Target, a toxin from Burkholderia (possibly a single domain of it): MPAKVRVVRLTPLAETDLEEIWLYTFETWSIEQAERYVGELTAAFERLARGEWVGRPSRARDGYLRCLVGSHVVFFRETAHTLDVIRVLHQRMDVDRYL

Starting binder, a nanobody (VHH): EVQLVESGGGVVQPGGSLRLSCAASGFTSNFRLMFWYRQAAGIERELIASITGDGNTTYVDSVKGRFTISRDNSENTMYLQMNSLRAEDTGLYYCASFQWDYDRGLRLKPYWGQGTLVTVSS

In silico complex, binder last:
């Protein structure tokens, strides 16, 4: 069993963000596209947790990292054992208002 | 395990009302999408209403103003209040929910109920 593999955790706000993204994508395109796009976001969380992708420091708060995935920016924090997804916000949102 | 059980269907005259319930058990997350779908004979299931964990609702045009989706988190129950029912509302109504699964990596799993029949006839 690999040591130091981080487990993905979602905050309640991140869960809500993903549900709203799913619903928007469904209303705009289709249920299949909603499943595919949200799947792309959750796959990105796993890549970040494995260290295959590395986030950039976020100016919004010390210790937060960010990563662009599709049209959204994933804001997250790392501990020794977890990758905590804080928010998933559209890239055109005013980050300072929502973080 | 997550289970969804619908109730409240029945036979009603045009213009009447029904209130459907979806009792849910085994929920592992406070925030999830819940939906009402319906299926008329010979037609694919259609999404008619949705509600998010924050209580935001969405309706298809054919039911706006007549149907109201709501949820009671203390009872783990979702409702569909159907008013001003029409013959074209006849069909099998079922609820659906998505559940975050953390056990073997993160994924969003869909769950479906078995349905409750609504018949609108004079």
């Amino acid at each position: 069993m690999p040591a130091k593999v981080r487990v993905v955790r979602l905050t309640p706000l991140a869960e809500t963000d993903l549900e709203e993204i799913w619903l928007y994508t469904f209303e705009t395109w289709s249920i299949e596209q909603a499943e595919r796009y949200v799947g792309e976001l959750t796959a990105a969380f796993e890549r970040l947790a494995r260290g295959e992708w590395v986030g950039r420091p976020s100016r919004a708060r010390d210790g937060y990292l960010r990563c662009l995935v599709g049209s959204h920016v994933v804001f997250f924090r790392e501990t020794a054992h977890t990758l905590d997804v804080i928010r998933v916000l559209h890239q055109r949102m005013d980050v300072d208002r929502y973080l | 395990e997550v289970q969804l059980v619908e109730s409240g269907g029945g036979v009603v005259q045009p213009g009447g009302s029904l209130r459907l319930s979806c009792a849910a058990s085994g929920f592992t997350s406070n925030f999830r999408l819940m939906f009402w779908y319906r299926q008329a004979a010979g037609i694919e299931r259609e999404l008619i209403a949705s509600i998010t964990g924050d209580g935001n609702t969405t309706y298809v045009d054919s039911v706006k103003g007549r149907f109201t989706i709501s949820r009671d988190n203390s009872e783990n129950t979702m409702y569909l209040q159907m008013n001003s029912l029409r013959a074209e509302d006849t069909g099998l109504y079922y609820c659906a929910s998505f559940q975050w699964d953390y056990d073997r990596g993160l994924r969003l799993k869909p769950y479906w109920g078995q349905g409750t029949l609504v018949t609108v006839s004079s």

The site lay mainly on the target's helices, where the hydrophobic L18, W22, L23, F26, I31, V38 and F45 were interspersed with the acidic E15, E19, E20, E27 and E46. Strand residues V8 and L10 added further nonpolar surface. All structures and shifts in binding described here were computed, and none was measured. Residues are numbered sequentially along each chain, not by an antibody scheme.

## Mutant 1: G105N

G105N gave a CDR3 glycine a small amide side chain. The starting nanobody, the first working design, could not be placed reliably on the target, so the glycine's contacts were unknown. Predicted binding was unchanged, and the change was dropped. The asparagine only grazed target E46, probably too lightly to matter.

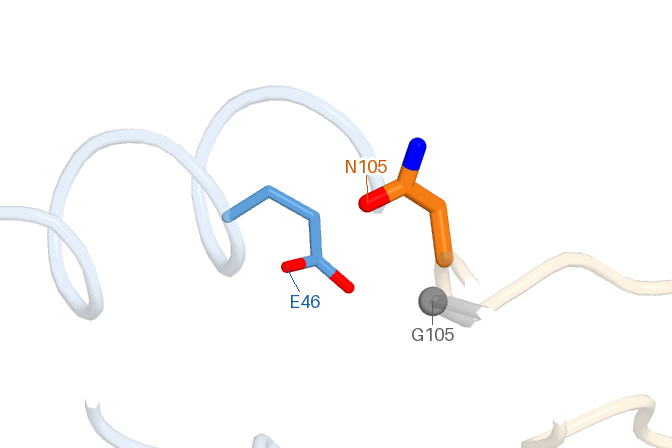
G105N beside target E46, with the old side chain gray, the new one orange and target residues blue. These views use one predicted model apiece and draw its polar contacts as dashes; the text counts only contacts that most of the models share.

## Mutant 2: L33D and L108D

Two leucines with no assignable contacts, in CDR1 and CDR3, became aspartates. The mutant underperformed in silico and was set aside. Its placement was also uncertain, so contacts could not explain the result, although added negative charge may suit this acidic site poorly.

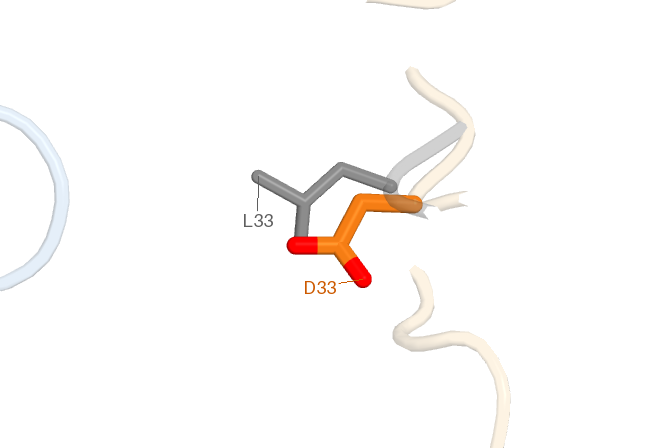
L33D, with the old binder laid onto the new pose and no target residue near enough to draw.

## Mutant 3: F98I and P110I

Isoleucine replaced both a phenylalanine and a proline in CDR3, neither with known partners. Predicted binding was improved, and this became the working design. The nanobody now took a defined position, with both isoleucines against target W22 and I110 also reaching target I31. Covering this hydrophobic patch probably helped, though neither change could be credited alone.

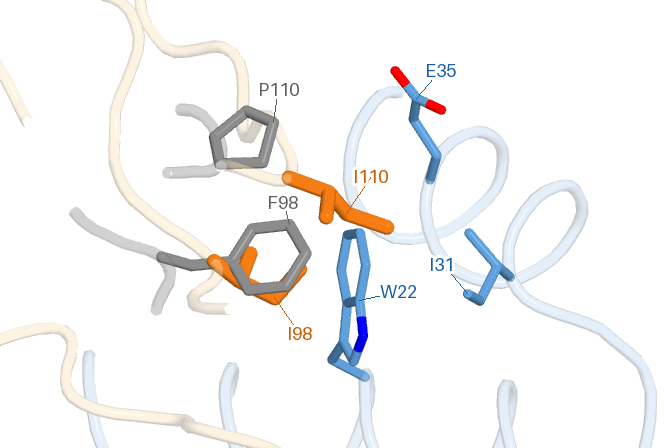
F98I and P110I with target W22, I31 and E35.

## Mutant 4: R32V

R32V removed a CDR1 arginine that had only brushed target E19. The change was predicted to be tolerated, without gain, and arginine stayed. Valine found no lasting partner. Binder L33 lost target W22, while binder F35 exchanged target F26 for L23. The arginine apparently contributed little in this arrangement.

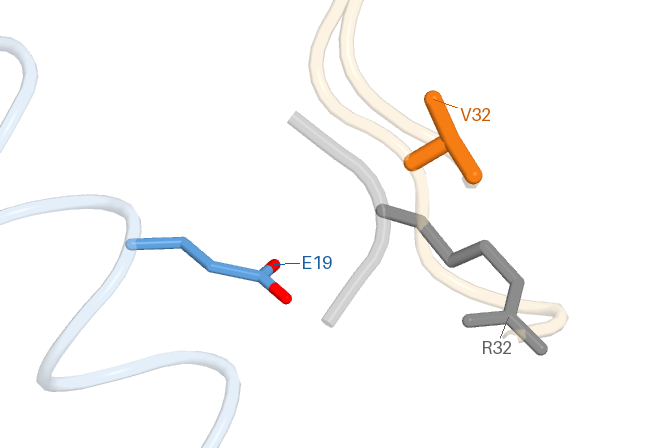
R32V near target E19.

## Mutant 5: L106D and L108Y

Two CDR3 leucines became aspartate and tyrosine. L106 had rested on target V8, T42 and F45, with a backbone hydrogen bond to T42, and L108 had lain against target W22 and V38. The pair was predicted to impair binding and was rejected. The nanobody no longer had a reliable placement. A charge on nonpolar surface, the bulk of tyrosine, or both could have been responsible.

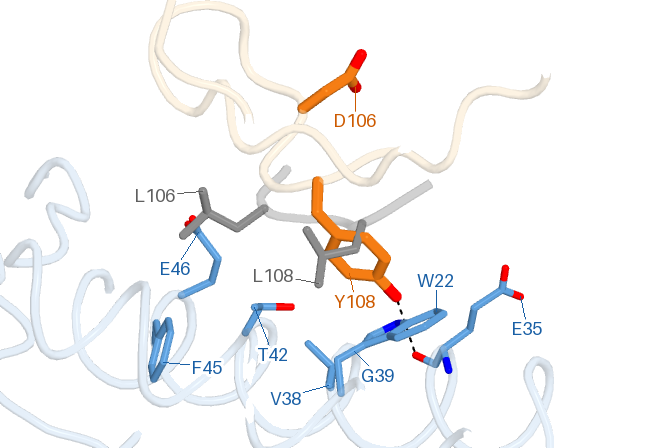
L106D and L108Y among target W22, E35, V38, T42, F45 and E46.

## Mutant 6: D54L

D54L replaced a CDR2 aspartate that sat close to the like charge of target E20. Predicted binding was unchanged, so the working design stood. Leucine settled against target T16, while binder F35 lost target F26. Any relief of repulsion was apparently small or offset.

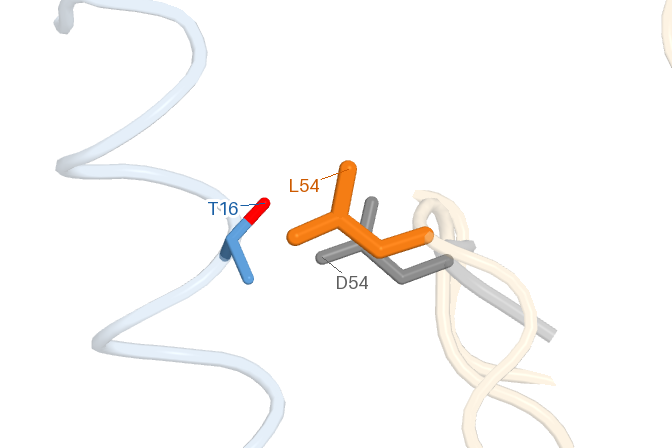
D54L beside target T16.

## Mutant 7: D54T

The same aspartate near target E20 next became threonine. This change was computed to be neutral and was not kept. Threonine made only glancing contact with target T16. Since two different uncharged residues brought no gain, the charge at binder position 54 was probably a minor matter.

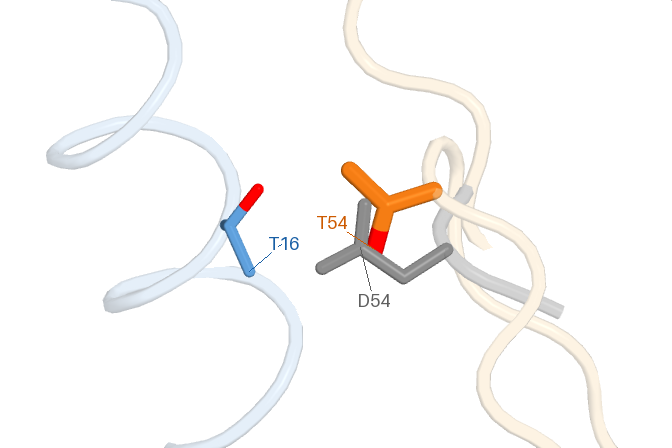
D54T beside target T16.

## Mutant 8: L106V

L106V shortened the CDR3 side chain that lay on target V8, T42 and F45. The change was computed to be favorable and entered the working design. Valine contacted target V8 and L10, and the backbone hydrogen bond moved from target T42 to E46. Binder L33 and F35 lost target W22 and F26, respectively. The smaller residue may have let the loop seat more comfortably, outweighing those losses.

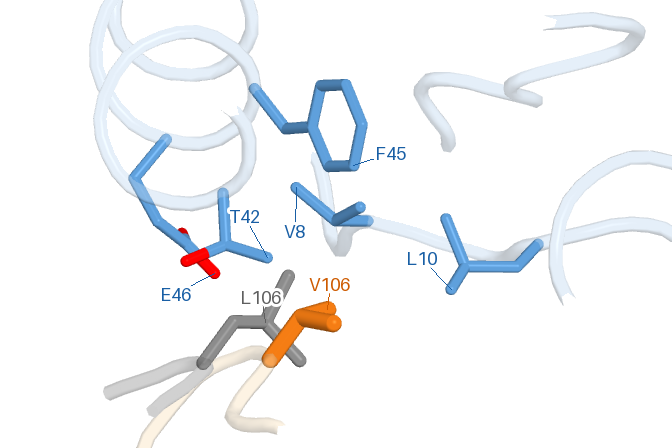
L106V with target V8, L10, T42, F45 and E46.

## Mutant 9: V106W

V106W put tryptophan where valine had met target V8 and L10. Predicted binding was greatly reduced, and valine was retained. Tryptophan touched target V8, L10 and T42, but the backbone hydrogen bond returned from E46 to T42, and binder Y102 lost target L10. The large ring probably made its own contacts at the expense of the surrounding loop's fit.

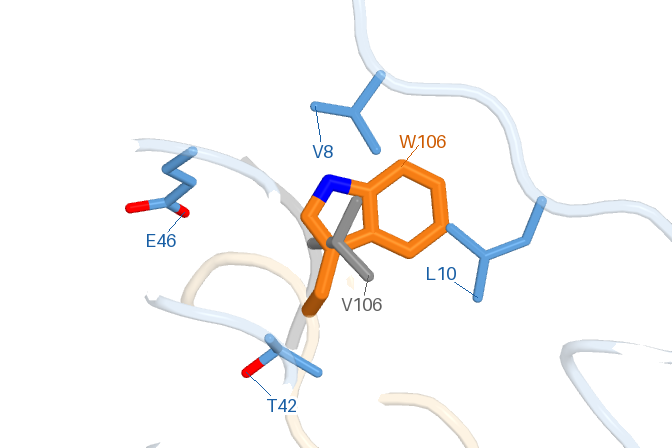
V106W with target V8, L10, T42 and E46.

## Mutant 10: S50K and G105S

S50K changed a CDR2 serine at the fringe of target L23 and E27, and G105S a CDR3 glycine that skimmed target E46. Together they left predicted binding unchanged, and neither was carried forward. Lysine lay along target L23 and formed a salt bridge with E27, while serine met target E46. Binder R32 also engaged target T16 and E19, but binder Y102 lost target L10. That loss, or the cost of stripping water from polar groups, may have cancelled the gains.

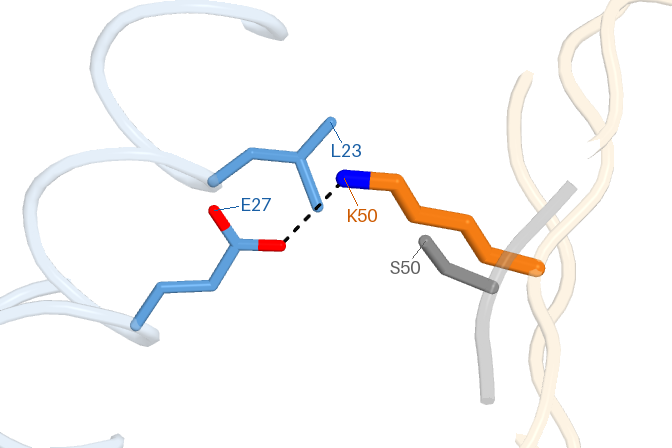
S50K beside target L23 and E27.

## Mutant 11: T58A and I110R

T58A trimmed a CDR2 threonine that scarcely reached target E27, and I110R replaced a CDR3 isoleucine resting on target W22. The combination was computed to be unfavorable and was discarded. The nanobody shifted, with alanine against target E27 and arginine in a salt bridge to target E35. Binder F31 and L33 gained contacts, but position 110 left target W22 and binder W112 left target I31. The ion pair may have been poor compensation for that hydrophobic packing, though the two changes were not separated.

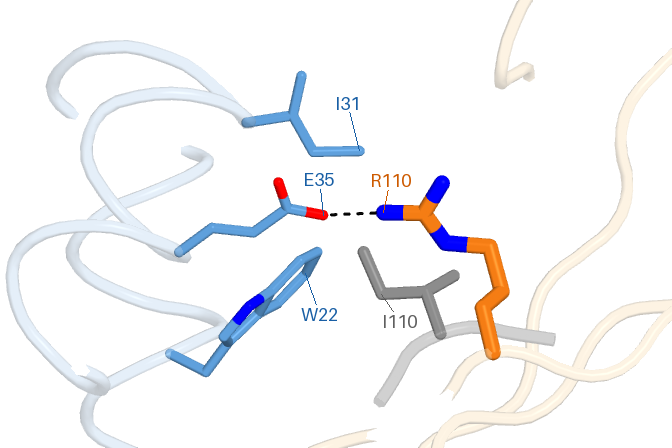
I110R with target W22, I31 and E35.

## Mutant 12: V106T and I110Y

V106T introduced a hydroxyl where valine touched target V8 and L10, and I110Y enlarged a residue lying on target W22. The pair was predicted to be severely damaging, and the working design stood. Threonine contacted target V8, T42 and F45 and added a hydrogen bond to E46, whereas tyrosine only grazed target W22, I31 and E35. Despite new packing elsewhere, binder W100 lost its hydrogen bond to target E19, and binder W112 lost target I31. Polarity at 106 and poor fit at 110 were both plausible causes.

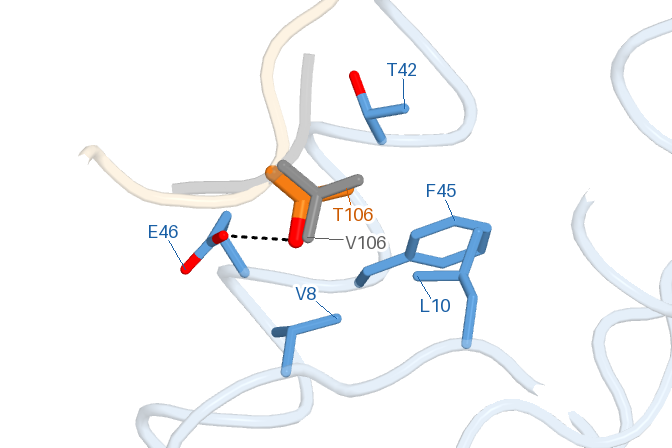
V106T with target V8, L10, T42, F45 and E46.

## Mutant 13: I98D and I110H

The two CDR3 isoleucines on target W22 became aspartate and histidine. This mutant underperformed by a wide margin in silico and was dropped. Aspartate kept little contact with W22, and histidine hydrogen-bonded to target E35 instead. Binder L33 gained target W22, but binder L108 and W112 lost target V38 and I31, respectively. The polar pair probably loosened the whole hydrophobic cluster.

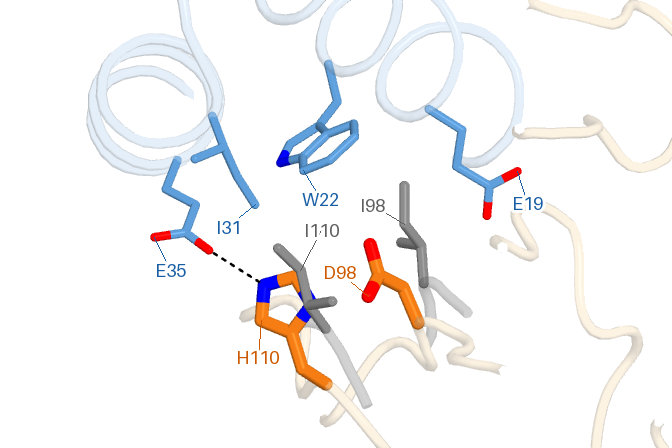
I98D and I110H with target E19, W22, I31 and E35.

## Mutant 14: T58R

T58R placed a long, positive side chain in CDR2, where threonine had hardly touched target E27. The change was predicted to improve binding and joined the working design. Arginine formed a salt bridge with E27. In addition, binder R32 paired with target E15 and E19, and binder F35 regained target F26. Better charge complementarity along the acidic helix was the likely reason.

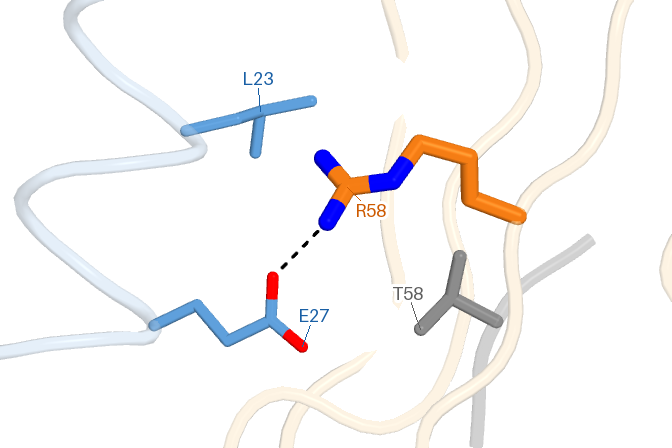
T58R beside target L23 and E27.

## Mutant 15: I98L and L108D

In CDR3, I98L reshaped a residue lying on target E19 and W22, and L108D put a carboxylate where leucine met target W22 and V38. Predicted binding was reduced, and neither change was kept. L98 held on to W22, but D108 only skirted target W22, E35 and V38, and binder W112 lost W22. New CDR2 contacts with target T16 and E19 did not make up the difference. Aspartate near the acidic E35 seemed the likelier cause, although it was not tested alone.

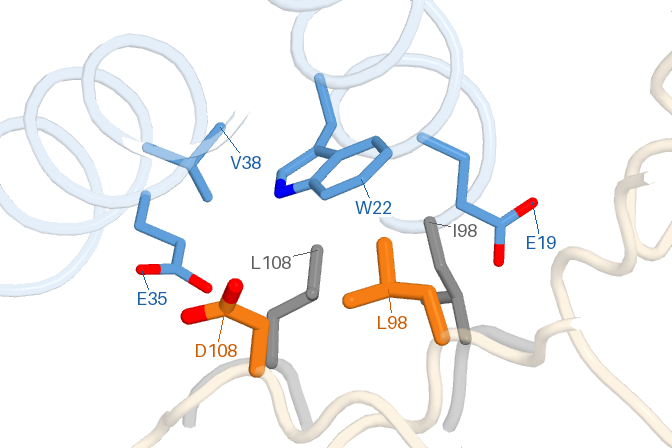
I98L and L108D with target E19, W22, E35 and V38.

## Mutant 16: I98F and G105A

I98F restored the original phenylalanine where isoleucine contacted target E19 and W22, and G105A added a methyl group at the edge of target E46. The pair was predicted to be advantageous and was adopted. Phenylalanine kept both partners, and alanine rested against E46. Binder V106 exchanged target L10 for F45, binder L33 gained a backbone hydrogen bond to target E19, and binder framework residue R45 met target F26. Snugger packing from either change could explain the gain. The return of phenylalanine also suggested that P110I had mattered more in mutant 3.

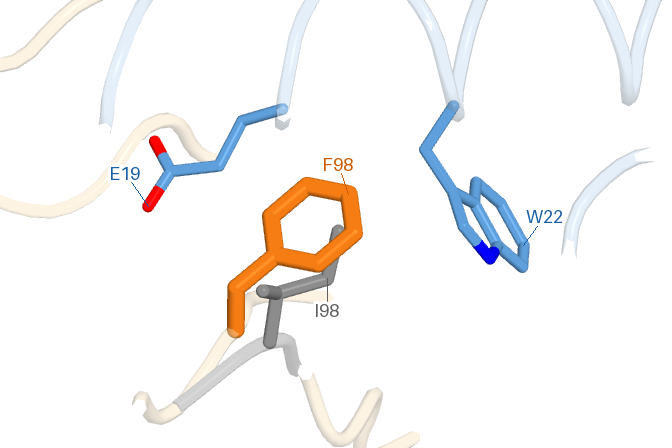
I98F with target E19 and W22.

## The resulting design

Mutant 16 was the best overall, with a confidently modelled interface and greatly improved predicted binding relative to the start. It differed from the start by T58R, G105A, L106V and P110I.

Final sequence: EVQLVESGGGVVQPGGSLRLSCAASGFTSNFRLMFWYRQAAGIERELIASITGDGNTRYVDSVKGRFTISRDNSENTMYLQMNSLRAEDTGLYYCASFQWDYDRAVRLKIYWGQGTLVTVSS

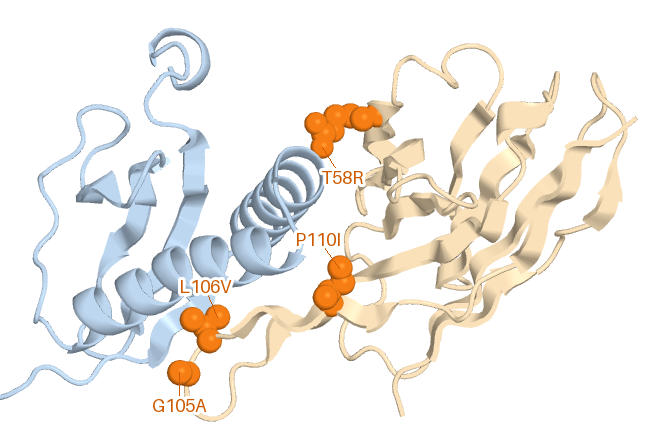
The whole final complex, with the target pale blue, the binder pale orange and side chains that differ from the start as orange spheres.

## What the target wanted

The predictions favored hydrophobic cover for target W22, supplied by binder F35, F98, L108, I110 and W112. Toward the target's strand and its F45 and E46, they favored compact nonpolar residues: valine at binder position 106, accompanied in the best design by alanine at 105. Binder W100 and Y102, never varied, covered target L10, while binder L33 and L47 lay on target L23.

Positive charge suited some positions facing the target's glutamates. Arginine was favored at binder position 58, although its salt bridge to target E27 was not among the final model's contacts, and binder R32 ended up paired with target E15 and E19. Binder position 54 was indifferent to the replacements tried.

The predictions disfavored tryptophan at 106, and every combination that put charged or polar residues at binder positions 33, 98, 106, 108 or 110. Where such a combination gave up hydrophobic packing, a new hydrogen bond or salt bridge did not restore predicted binding.